The target is GrpE, a bacterial protein that helps the chaperone DnaK exchange nucleotide.

Target sequence: MDDRQDKQPTARDDAPEAAAPASDEQVAELRKLAAGYKEQADRNWQQFLHAAADLENYKKQAARLREDAVQRTRQSLLAVILDVVDDLERALEHSPTTDPDQIVAGILMSHRKIVDVLASLGVRPMNTKGQMFDPRYHEAVDVVSHTEHGVEPGTIVEELRRGYFMNGDVLRHARVRVAK

The site is a largely hydrophobic helical surface, edged by charged residues and flanked by a loop and several strands. The binder is a 75-residue minibinder that lays two helices across it.

Starting binder: SEERRRRLEIIIAHADFIIDLLETLLLALKKELKKNDDDDDPEVKEFKKLYKEIQVIHEFVEELREKAEELLAKA

This is the structural model for those sequences.
């Protein structure tokens, strides 16, 4: 009968039911799993850093290739333009002695070079004379009598300055004389 | 002489056509530069160089035209 001590069941067997602490085996398994996830995250981060560096290198290379291409285009255009200017300067230097037919032939060659340069930029001249005036494409700077010119009112009778399209859009309006 | 005057008139007309070409190219370049104003873009840098180079050539052709006009006035 001397079992003594605590004749009351310890009322404290009713301590809150906290989750039992994980066993040493459960803690070891969770640590192994966490280390595996950490290794995977580290590998993924290193792959990301490598891809980011590759992207930067590709962007730099693409920029250099673009710059080189534009520079070559600039040099080619300047070469043609300077050729045309040299032809003009040569014609001026030889004007006292040059056959007029030879001067006209040189001008026709320079004209073709000019047309080719404009075309390489997608620039095309407007077809203007004889067309109806349209403020989307033309700027009227002068008006004349339609009856004196034998045309309908609104007809373009003269192109005073050539208009141009660039890739289908208006680059420069034609300046025209319109019958009214 | 009459033939010399005619030659100079042809040369002046051609100079005017070249001037019109150069002004048209300047307009085209200005329009392209309005599309992209990033001064660090290599393409923008090259187009700005070309614009200035064409301006210099334009001034030179204007001078050649003026010389031809002076010669025409003396003919």
């Amino acid at each position: 009968m001397d079992d003594r001590q605590d004749k009351q069941p310890t009322a404290r067997d009713d301590a809150p039911e906290a989750a039992a602490p994980a066993s040493d085996e459960q803690v070891a398994e969770l640590r192994k799993l966490a280390a595996g996830y950490k290794e995977q995250a580290d590998r993924n981060w290193q792959q990301f850093l490598h891809a980011a560096a590759d992207l930067e290198n590709y962007k730099k290379q693409a920029a250099r290739l673009r710059e080189d291409a534009v520079q070559r285009t600039r040099q080619s255009l300047l070469a043609v333009i300077l050729d045309v200017v040299d032809d003009l300067e040569r014609a001026l230097e030889h004007s006292p002695t040059t056959d007029p037919d030879q001067i006209v032939a040189g001008i026709l060659m320079s004209h073709r070079k000019i047309v080719d340069v404009l075309a390489s930029l997608g620039v095309r001249p407007m077809n203007t004379k004889g067309q109806m005036f349209d403020p989307r494409y033309h700027e009227a700077v002068d008006v004349v009598s339609h009856t004196e010119h034998g045309v309908e009112p609104g007809t373009i009778v003269e192109e005073l300055r050539r208009g141009y399209f660039m890739n289908g859009d208006v680059l420069r309006h034609a300046r025209v004389r319109v019958a009214k | 002489s009459e033939e010399r005057r005619r030659r100079l008139e042809i040369i002046i007309a051609h100079a005017d056509f070249i001037i019109d070409l150069l002004e048209t190219l300047l307009l085209a370049l200005k329009k392209e530069l309005k599309k992209n104003d990033d001064d660090d873009d290599p393409e923008v840098k090259e187009f700005k160089k070309l614009y200035k180079e064409i301006q210099v050539i334009h001034e030179f052709v204007e001078e050649l035209r003026e010389k031809a006009e002076e010669l025409l006035a003396k003919a």

All structures and changes in binding here are computed predictions, not measurements. Each candidate is compared with the parent sequence, the best design up to that point. Swaps are always in the binder, and the residues they touch are GrpE's.

The first candidate is R7N. In helix 1, R7 hydrogen-bonds to the loop backbone at S95, P96 and T98 and lies against P100 and I103. The swap is predicted to boost binding and is kept. N7 retains the bonds to S95 and T98, so a short amide may satisfy this loop more economically than a long, flexible arginine.

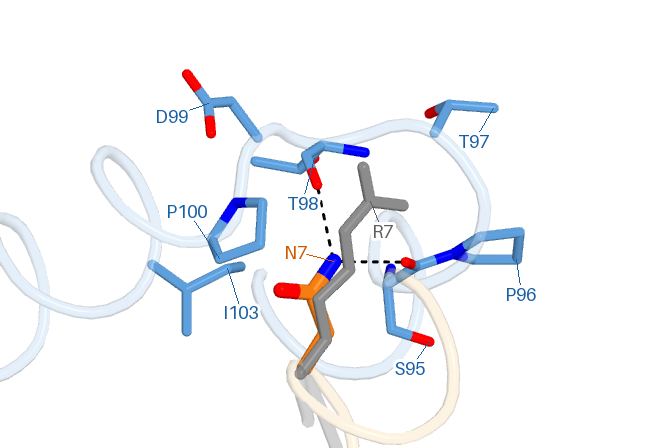
R7N beside GrpE's S95–P100 loop and I103, with the old side chain gray, the new one orange and target residues blue. Each close-up shows one of several predicted models, with close polar atoms joined by dashes; the discussion ignores those that don't recur across predictions.

Next comes H14K+T24V+F60Y. H14 touches I107 and hydrogen-bonds to S110, T24 meets Y164 and bonds to R172, and F60, in helix 2, rests on V85 and E89. The predicted effect is positive, and all three carry forward. K14 forms a salt bridge with D87, V24 adds nonpolar contact with L118, and Y60 hydrogen-bonds to E89. Any of these could contribute.

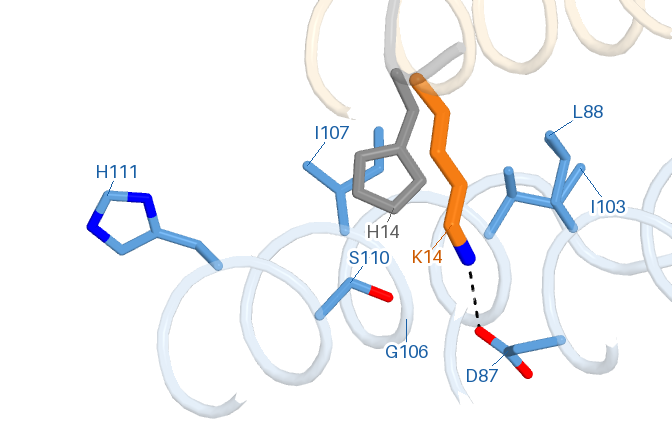
H14K among GrpE's D87, L88, I107 and S110.

I11M+E53M+L71M changes both helices. I11 nestles against A91, L92, S95 and I103, E53 pairs with R74 and touches L78, and L71 grazes L92. The combination is predicted to diminish binding sharply and is dropped. No reliable complex emerges, so the responsible swap is unknown.

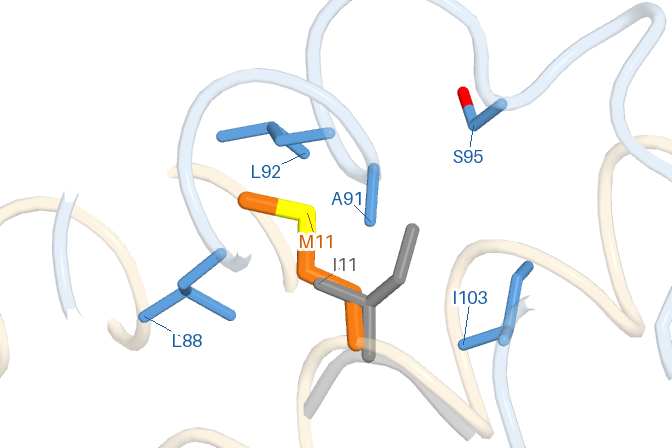
I11M overlaid on the parent's pose, near GrpE's A91, L92, S95 and I103.

L21N replaces a leucine that leans on I114. The predicted effect is strongly negative, and leucine stays. N21 still reaches I114 and even hydrogen-bonds to Y164, but one bond probably cannot repay the cost of placing an amide in hydrophobic surroundings.

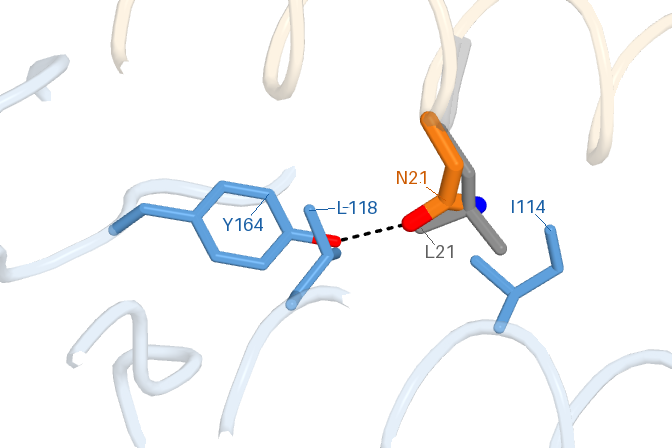
L21N with GrpE's I114, L118 and Y164.

K14H restores histidine where lysine pairs with D87 and touches L88 and I107. Predicted binding is essentially unchanged, so K14 remains. H14 trades the salt bridge for its former bond to S110. This suggests that the earlier triple swap owes its gain to V24, Y60 or both.

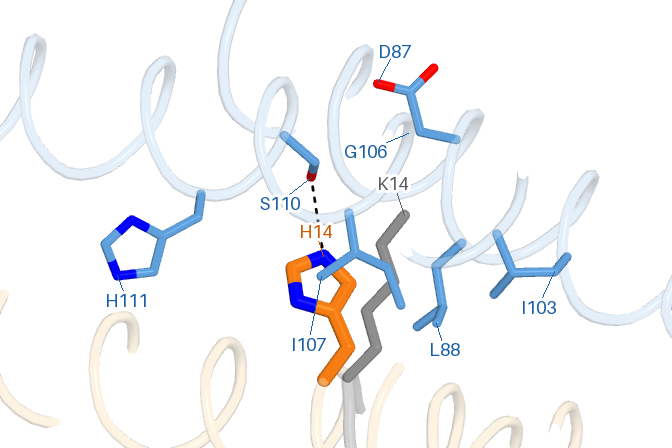
K14H with GrpE's D87, L88, I107 and S110.

K31R concerns a helix 1 lysine that touches M166 and forms a salt bridge with D169. It is predicted to boost binding and joins the parent sequence. R31 gives up the bridge but contacts both M166 and L171 and hydrogen-bonds to the V170 backbone. Its longer reach and broad guanidinium group likely fit this strand better.

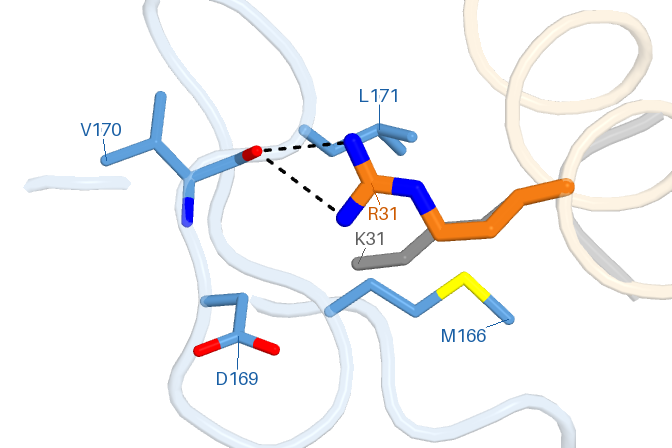
K31R beside GrpE's M166, D169, V170 and L171.

In L50W, the original helix 2 leucine sits against R74 and L78. A large negative effect is predicted, and the swap is discarded. W50 touches more of GrpE, including V70, T73, L77, V117 and L121, yet the distant N7 loses its bond to S95. The bulky ring may shift the whole binder, loosening its hold on the loop.

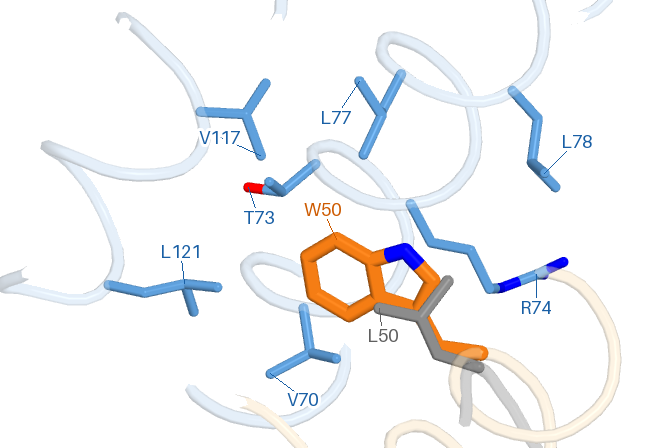
L50W among GrpE's V70, R74, L77, L78, V117 and L121.

The candidate L21V+L64F+A68V alters residues that touch I114, touch L88 and E89, and skim L92, respectively. It is predicted to diminish binding greatly and is set aside. V21 adds L118, and F64 and V68 both press on L92, while I11 loses S95 and I103 and K14 loses D87. Crowding near L92 may displace helix 1, although the shorter V21 could also be responsible.

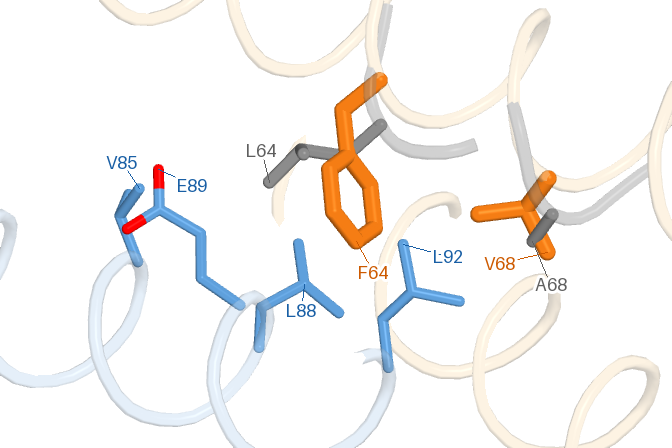
L64F+A68V facing GrpE's V85, L88, E89 and L92.

L21V+P42Y+E53K again changes the leucine on I114, along with the proline beside E67 and the glutamate paired with R74. Here the predicted effect is severely negative, and the parent sequence stands. The complex cannot be placed with confidence. K53 might repel R74, but L21V is shared with the previous candidate, and neither is tested alone.

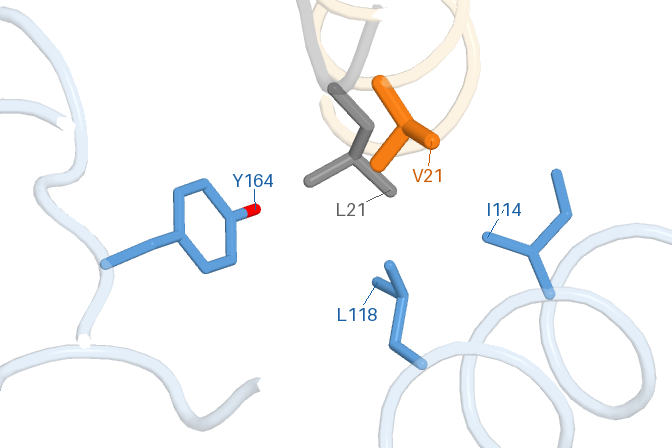
L21V near GrpE's I114, L118 and Y164.

In V24F+R31F+L50R, V24 starts against L118 and Y164, R31 against M166, V170 and L171, and L50 against R74 and L78. The set is predicted to diminish binding heavily and is not kept. Without a trustworthy structure, added bulk, loss of the V170 bond and a positive charge near R74 are all possible causes.

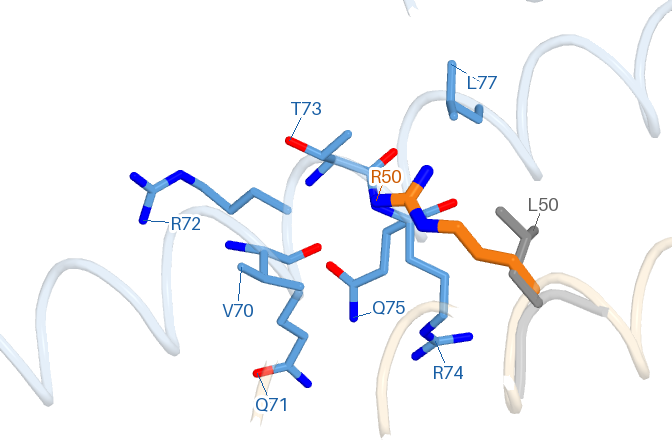
L50R overlaid on the parent's pose, near GrpE's V70, R74 and L77.

A28S adds a hydroxyl to a helix 1 alanine that touches M166. The predicted effect is large and negative, so alanine stays. S28 keeps that contact, but I18 loses I114, L25 loses V117 and K14 loses D87. A hydroxyl with no partner probably sits poorly in this nonpolar spot, and serine also favors helices less than alanine does.

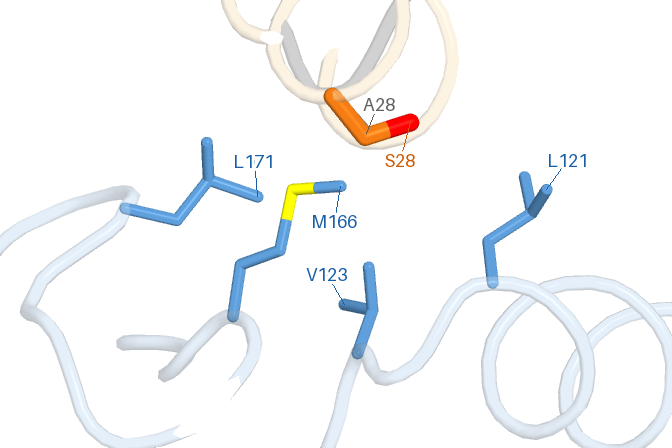
A28S with GrpE's L121, V123, M166 and L171.

N7M revisits the asparagine bonded to the S95 and T98 backbone. The swap is predicted to diminish binding substantially and is dropped. M7 lies against T98, P100 and I103 but cannot donate those hydrogen bonds. Since both arginine and asparagine can, the loop appears to need a donor here.

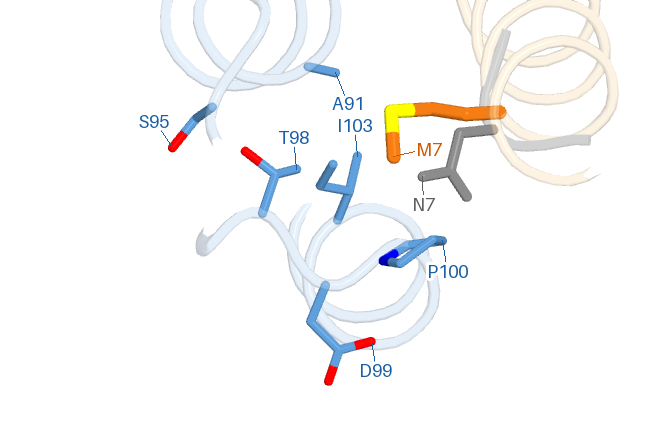
N7M beside GrpE's S95, T98, P100 and I103.

With L22E, the residue replaced is a helix 1 leucine on I81. Its predicted effect is strongly negative, leaving the parent sequence intact. E22 only brushes I81 and V85, and the K14–D87 bridge disappears. A carboxylate likely pays to shed water here while supplying little packing.

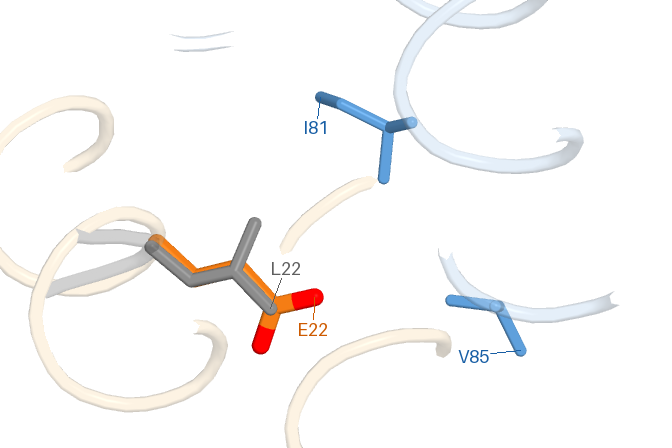
L22E facing GrpE's I81 and V85.

K49F changes a helix 2 lysine that lies along R74. It is predicted to diminish binding, and K49 is retained. F49 still touches R74 and removes a like-charge pairing, while the remote K14–D87 bridge is lost. The local contacts do not explain the result.

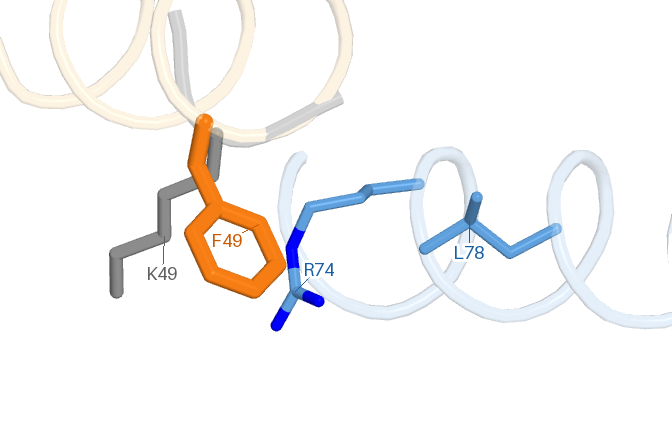
K49F next to GrpE's R74 and L78.

R6K swaps an arginine that rests on P100. The predicted effect is negligible, and R6 stays. K6 makes the same contact, suggesting that either long, basic side chain serves.

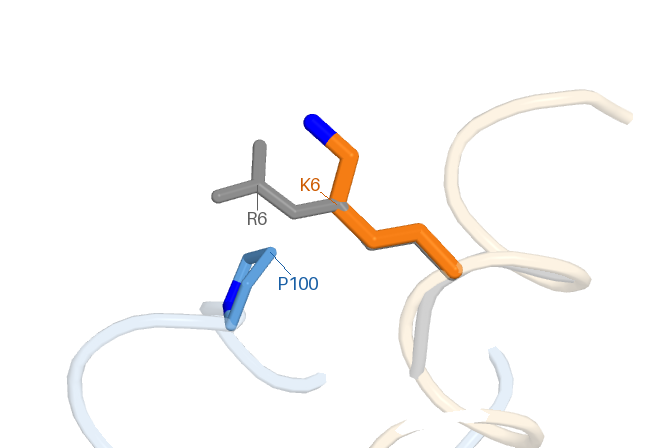
R6K beside GrpE's P100.

E3R+I10L+F17I falls entirely in helix 1. E3 touches P100, I10 touches P100, I103 and V104, and F17 touches S110 and H111. Together the swaps are predicted to boost binding, and all are adopted. R3 hydrogen-bonds to the T97 and T98 backbone, L10 keeps the same partners, and I17 keeps H111. The extra loop bonds are a plausible reason, though no swap is isolated.

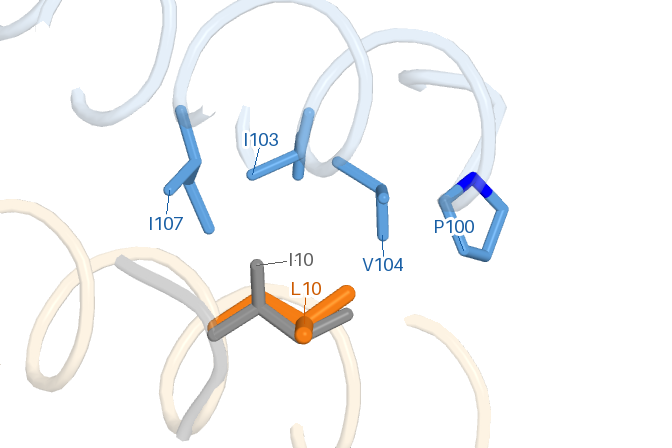
I10L against GrpE's P100, I103, V104 and I107.

E53S shortens the glutamate that pairs with R74 and touches L78. Predicted binding holds about level, so E53 remains. S53 keeps L78 without the salt bridge, which seems dispensable, perhaps because the binder's E46 also pairs with R74.

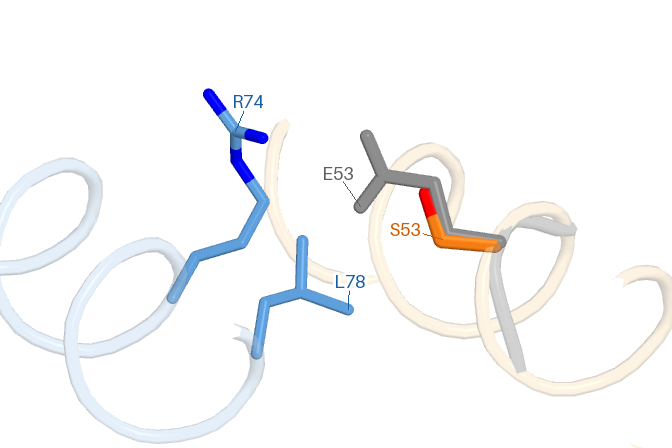
E53S with GrpE's R74 and L78.

The best design carries E3R+R7N+I10L+H14K+F17I+T24V+K31R+F60Y. It is predicted to bind far better than the starting binder, with a confidently modelled interface.

Final binder: SERRRRNLELIIAKADIIIDLLEVLLLALKRELKKNDDDDDPEVKEFKKLYKEIQVIHEYVEELREKAEELLAKA

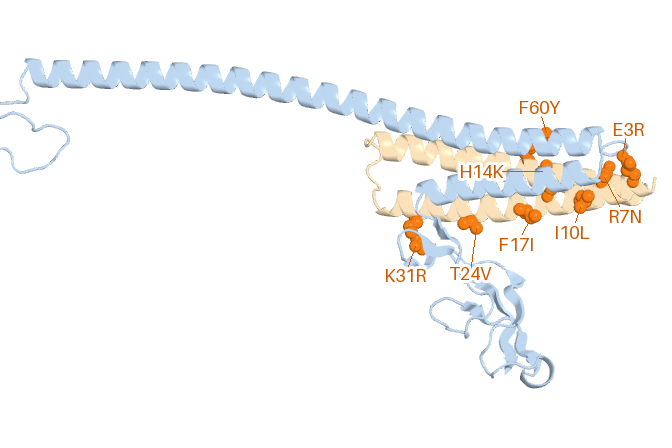
The final complex, with GrpE pale blue, the binder pale orange and side chains that differ from the start as orange spheres.

Against GrpE, the predictions favor a nonpolar center with hydrogen bonds to the target backbone at either end of helix 1. In the center, the binder's L21 and L22 cover the target's I114 and I81, and the small A28 meets M166. Binder residues I11, I18, L25, I54 and I57 extend this surface, though none is tested alone. At the ends, the predictions favor asparagine at binder position 7 for the target's loop and arginine at 31 for V170. R3, L10, I17, V24 and Y60 have support only in combination.

Salt bridges appear to matter less, since binder position 14 accepts histidine and 53 accepts serine, while 6 takes either arginine or lysine. The predictions argue against polar or charged swaps at 21, 22 and 28, methionine at 7, phenylalanine at 49 and tryptophan at 50, where a larger local footprint comes with lost contacts elsewhere.